# Side-chain swaps in a minibinder against an Entamoeba FHA domain-containing protein

The binder covers a surface of strands and neighbouring loops on an FHA domain-containing protein from Entamoeba, where hydrophobic side chains lie among polar and charged ones. All structures and binding outcomes described here are computed, not measured.

Target: MGCGGSKPKLNLPDLSLQRNPDWKYNSSIKVEGNVIQQFKDHGCTSCCIGKVPITQIKVKILPSQEYCFVGLMEKTAADQASATSNGIVNLKGVYGCGMSENDVVMNGQVTHYKRPALQSGDFVEFKYTKDRIFFKIAKDWDLLYVVGEGKEFVFVCEICHLYSRVEIIESTKLELPQSDPPNNQQ

Starting binder: MFTIEEIEKLYKTDGGFEEVKEKVRDEYFSFLKKVKGKDLTKEEIKIIKEFQENLDLFHFVFYRLAKNQ

The binder has 69 residues, so every higher residue number belongs to the target. Its second helix lies along target M106, T111 to Y113 and L143, while its third meets N107, Q109, Y145 and V146. Each step modifies the reference, the best design so far.

## Step 1: F29->H

With F29->H, predicted binding is about unchanged. In helix 2, F29 rests against target V104, M106, T111 and Y113, whereas the smaller, more polar histidine touches H112 and Y113. New packing elsewhere, including binder L32 on Y113, may offset the losses. The reference stays.

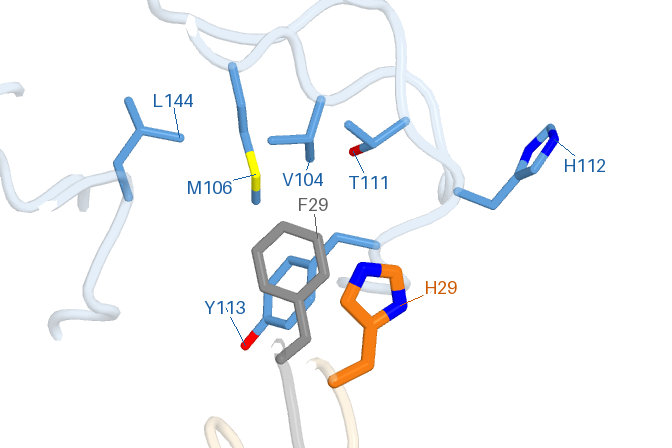
F29->H near target M106, H112 and Y113, with the old side chain gray, the new one orange and target residues blue. These views use one predicted model apiece and draw its polar contacts as dashes; the text follows the consensus of the predictions, so the two can differ.

## Step 2: R25->V + Y28->F + L32->E + H59->R

By the model's reckoning, this variant binds about as well as the reference, which is retained. V25 and F28 keep nonpolar contact with the target, and R59 reaches from helix 3 to the N90 backbone and K92. E32 hydrogen-bonds to the L143 backbone but puts a negative charge beside D142, so gains and penalties may cancel.

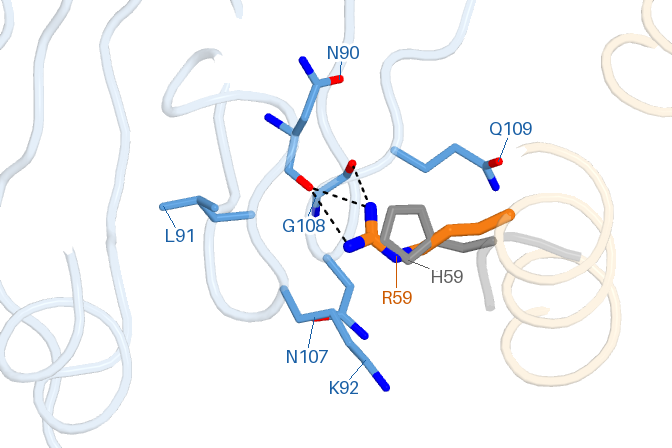
H59->R with target N90, K92 and Q109.

## Step 3: Y28->L + L32->N + K33->R + H59->D

These swaps are expected to weaken binding greatly and are discarded. No reliable complex emerges. Y28 had packed on target M106 and bonded to the L144 backbone, and L32 had covered L143, so losing both the aromatic ring and a hydrophobic neighbour is a possible cause.

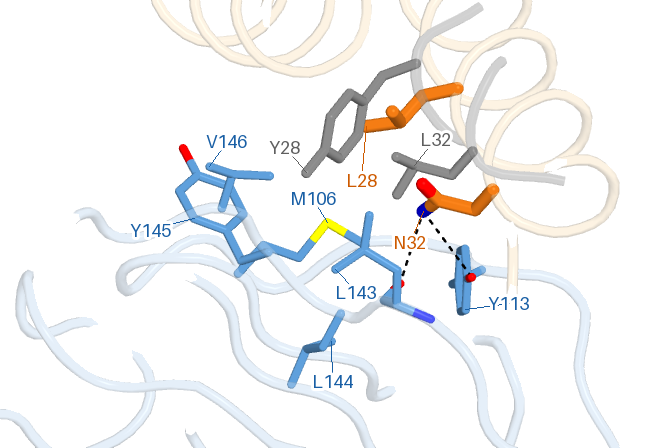
L32->N and Y28->L with target M106, L143 and L144.

## Step 4: R25->H + Y28->I + L40->W

This combination probably impairs binding severely, and the model cannot place the binder with confidence. It alters R25 against target T111 and H112, enlarges the loop residue beside R132, and again removes the ring at 28, which phenylalanine had preserved in step 2. The reference stands.

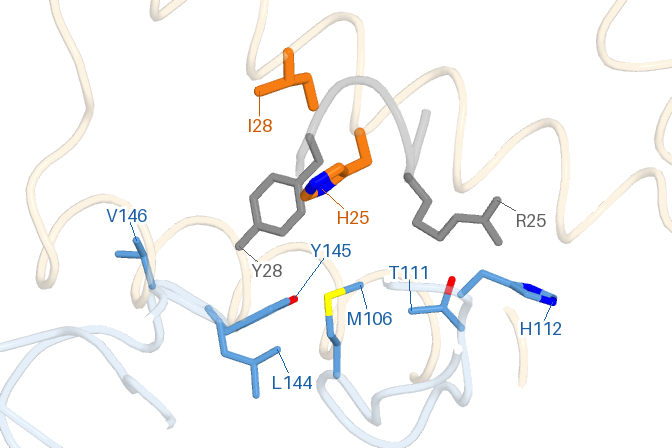
R25->H and Y28->I, laid onto the earlier pose, with target M106, T111 and H112.

## Step 5: K33->Q + I45->L

The variant outperforms the reference in predicted binding and replaces it. K33 only grazed target Y113, but the neutral glutamine hydrogen-bonds to it. L45, in helix 3, brushes D131 and V146, where isoleucine had no lasting contact. Either swap could be responsible, and the gain comes despite binder K36 losing its salt bridge to D140.

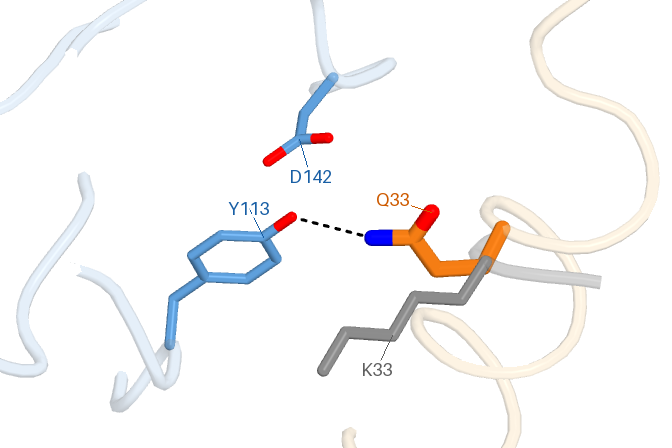
K33->Q with target Y113 and D142.

## Step 6: R25->E + L32->R + L40->F

With these swaps in place, the modelled binder holds the target better and becomes the reference. L32 simply packed on target L143. Arginine keeps that contact, lies against Y113, bonds to the L143 backbone and forms a salt bridge with D142, so its long stem and charged tip appear well matched to this mixed patch.

E25 adds a hydrogen bond to H112, and F40 meets L143 instead of R132. The pose shifts, bringing binder K38 onto F134 and W141 and breaking the Q33 bond to Y113. No single swap can take the credit.

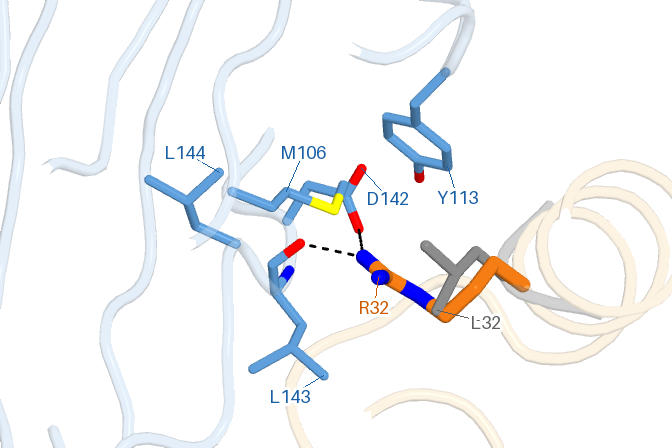
L32->R with target Y113, D142 and L143, the old binder laid onto the new pose.

## Step 7: F2->L + F29->L + R32->L + F40->L

Predicted binding falls far below the reference, and the set is dropped. Position 2 makes no steady contact either way. L29 keeps target M106 and Y113 but loses T111 and H112, L32 retains only its packing on L143, and L40 returns to R132 as the pose moves. Leucine can replace neither a broad ring nor a charge, which may explain the decline.

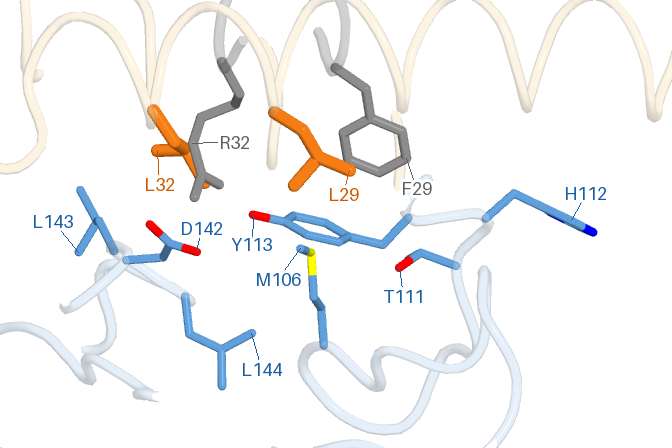
F29->L and R32->L with target T111, H112, Y113, D142 and L143.

## Step 8: E22->A + F29->L + K36->A + Q52->A

By the model's reckoning, this is a much weaker binder with no dependable pose, so the reference remains. E22 was marginal, but the other swaps remove the F29 ring, the K36 salt bridge to target D142 and the Q52 bond to the V146 backbone. Three separate anchors are thus disturbed together.

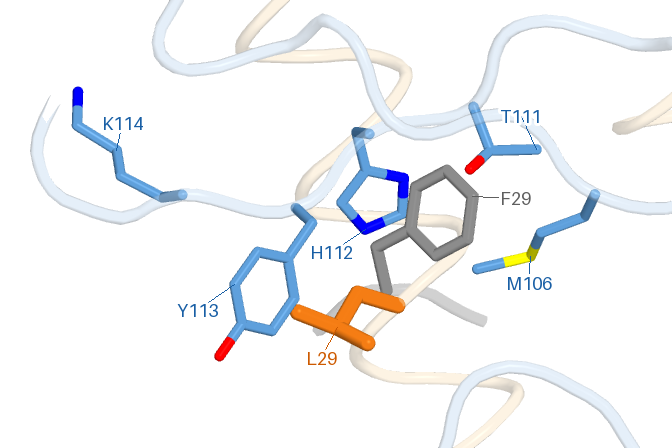
F29->L with target M106, T111, H112 and Y113.

## Step 9: K21->R

K21->R is expected to strengthen binding and is carried forward. The helix 2 lysine only skimmed target Q109, and arginine has no persistent contact at all. Binder R32 gains a hydrogen bond to Y113, but the contacts do not explain how this swap helps.

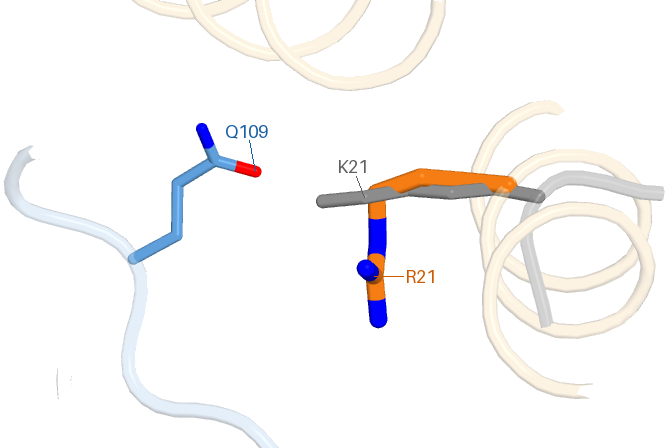
K21->R with target Q109.

## Step 10: F29->H + R32->L

The pair probably impairs binding greatly and is not kept. H29 loses target T111 and H112, while L32 gives up the salt bridge and both hydrogen bonds of arginine. In the shifted pose, binder E25 also leaves H112. Since H29 was tolerated alongside L32 in step 1, losing arginine is the likelier cause, though the background has changed.

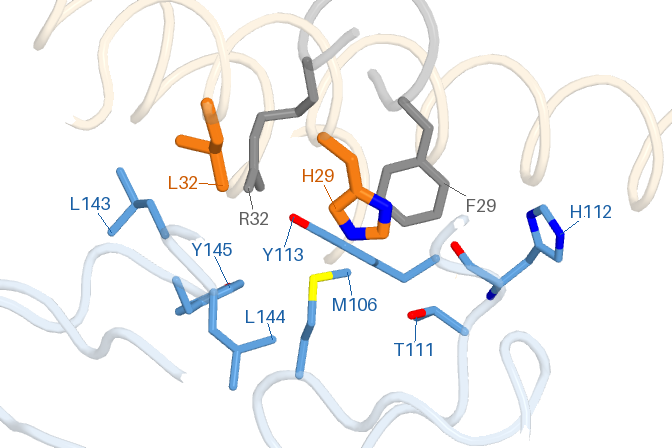
F29->H and R32->L with target T111, H112, Y113 and L143.

## Step 11: R32->M + I48->P

This variant badly underperforms the reference in the prediction, yields no credible complex and is set aside. Methionine is long but cannot pair with target D142. Proline replaces an isoleucine that packed on L143 and may also distort helix 3.

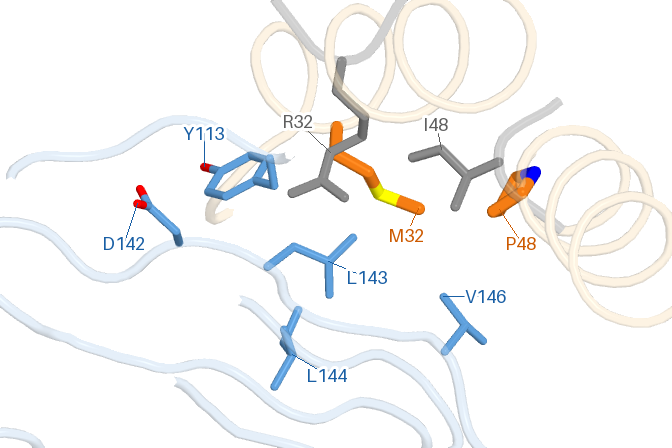
R32->M and I48->P with target Y113, D142 and L143.

## Step 12: F29->N + K38->W + Q52->K + H59->Q

With these swaps, the binder is predicted to bind far worse, and its placement is uncertain. Asparagine offers little of the nonpolar surface F29 gave to target M106 and Y113, and lysine may not reproduce the fit of Q52 at Y145 and V146. The contacts of K38 with F134 and W141 and of H59 with Q109 are also at stake. The reference is unchanged.

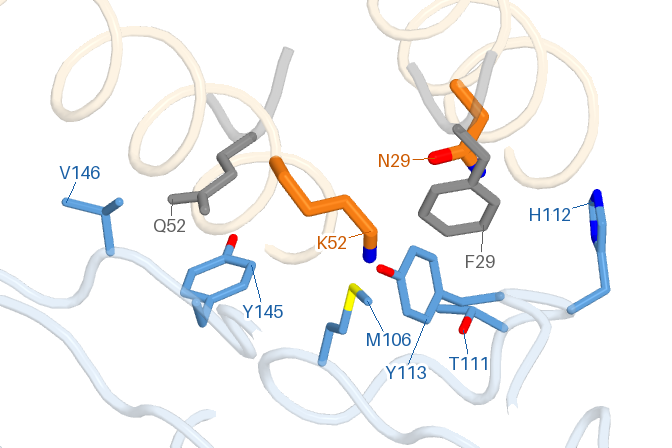
F29->N and Q52->K, laid onto the earlier pose, with target M106, Y113, Y145 and V146.

## Step 13: E25->N + R32->Y + K38->R + I48->V

Computed binding is greatly weakened, with no trustworthy pose, and the swaps are discarded. Tyrosine cannot form the salt bridge to target D142. N25 and V48 also shorten side chains that reached H112 and L143, which may compound the loss, while R38 keeps its predecessor's charge.

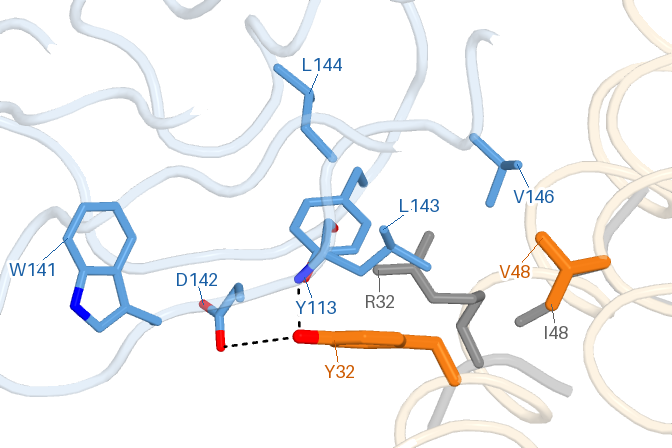
R32->Y and I48->V with target Y113, D142 and L143.

## Step 14: F29->H + F31->Y + R32->L + F40->L

The model makes this a far weaker binder than the reference, which stays. Position 31 has no stable target contact, and L40 slips from L143 to graze R132. H29 finds the H112 backbone, but this apparently cannot compensate for L32 lacking arginine's bonds to Y113, D142 and L143.

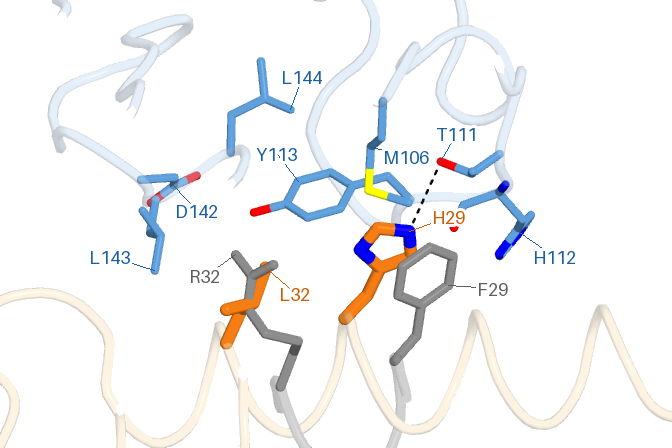
F29->H and R32->L with target H112, Y113, D142 and L143.

## Step 15: F29->H + R32->L + F40->L + H59->K

These swaps are expected to weaken binding sharply and are dropped. H59 only packed on target Q109, whereas lysine also bonds to the backbones of N90 and G108. However, the pose shifts, H29 touches only Y113 and K114, and L40 moves to R132. As in steps 10 and 14, the changes at 29 and 32 seem to dominate.

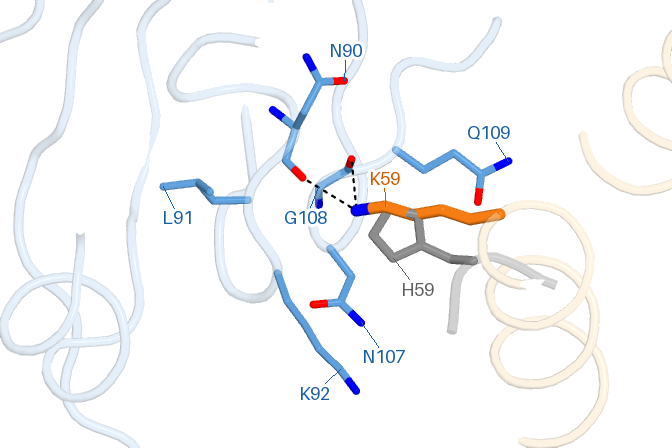
H59->K with target N90, G108 and Q109.

## Step 16: Y28->F + K49->L + H59->K

This set probably impairs binding greatly, so the reference holds. F28 gains only a glancing contact with target M106, L49 packs on V146 as lysine did, and K59 bonds to the N107 backbone. Binder D26 and R32 lose hydrogen bonds to H112 and Y113, respectively, but these modest changes do not readily explain so large a decline.

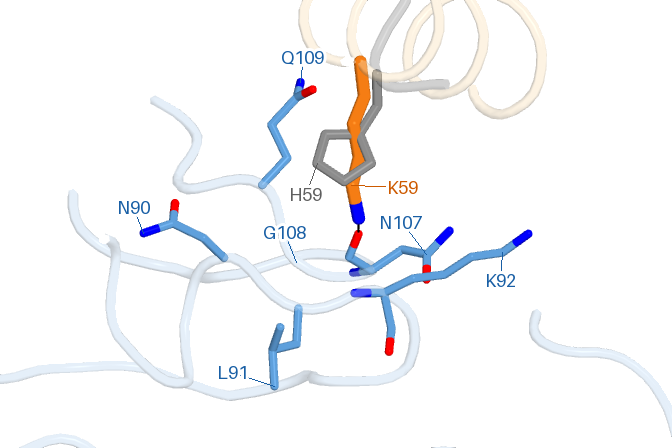
H59->K with target N107, G108 and Q109.

## Step 17: F40->L + H59->K + F60->D + Y63->D

The variant outperforms the reference in predicted binding and takes its place. K59 bonds to the target backbone at N90 and G108, and D60 forms a salt bridge with K92 where phenylalanine had no steady contact. D63 loses tyrosine's faint touch on N90, and L40 only skims R132 and L143. Charged groups appear to suit this polar edge, although K59 alone cannot be credited, having also featured in two much weaker predictions.

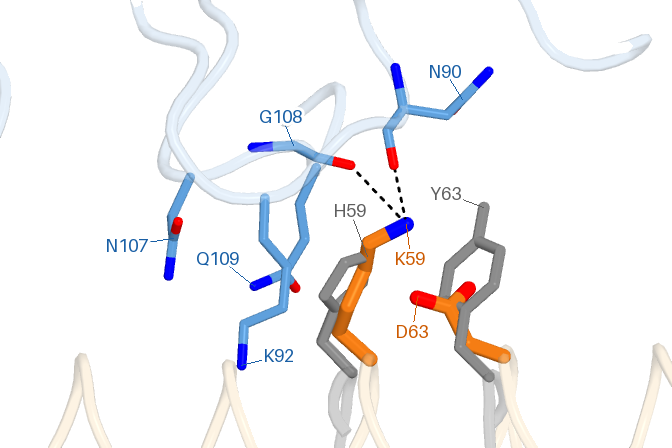
H59->K and Y63->D with target N90, K92, G108 and Q109.

## What the target wants from a binder

The step 17 design is the best overall, with a confidently modelled interface and far better predicted binding than the start. It carries K21->R + R25->E + L32->R + K33->Q + I45->L + H59->K + F60->D + Y63->D.

Final binder: MFTIEEIEKLYKTDGGFEEVREKVEDEYFSFRQKVKGKDLTKEELKIIKEFQENLDLFKDVFDRLAKNQ

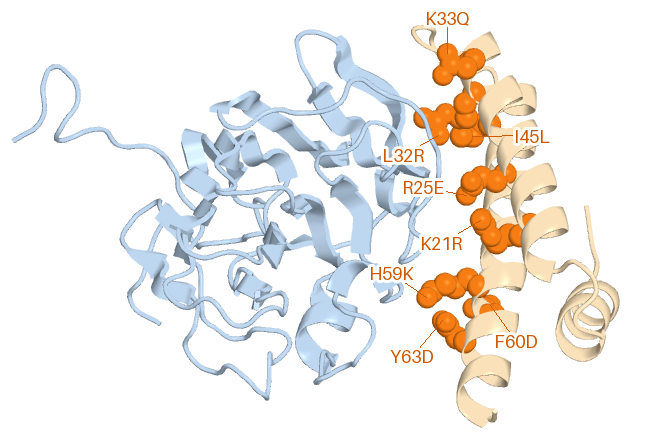
The final complex, with the target pale blue, the binder pale orange and side chains that differ from the start as orange spheres.

On helix 2, the predictions favor arginine at 32, packing on target Y113 and L143 and pairing with D142, which K36 in the following loop also engages. They favor phenylalanine at 29 across M106 and T111 to Y113, with glutamate at 25 beside H112. Arginine at 21 helps for reasons that remain unclear.

On helix 3, the favored arrangement packs L45, K49 and Q52 around target V146, uses Q52 and D56 as hydrogen-bonding side chains, and ends with K59 at the N90 and G108 backbones and D60 opposite K92. Position 40 need not be aromatic.

The predictions argue against replacing R32 with an uncharged residue, shrinking F29 once R32 is present, removing the ring at 28 or putting proline in helix 3. These cautions are inferences, since each arises from swaps made in combination.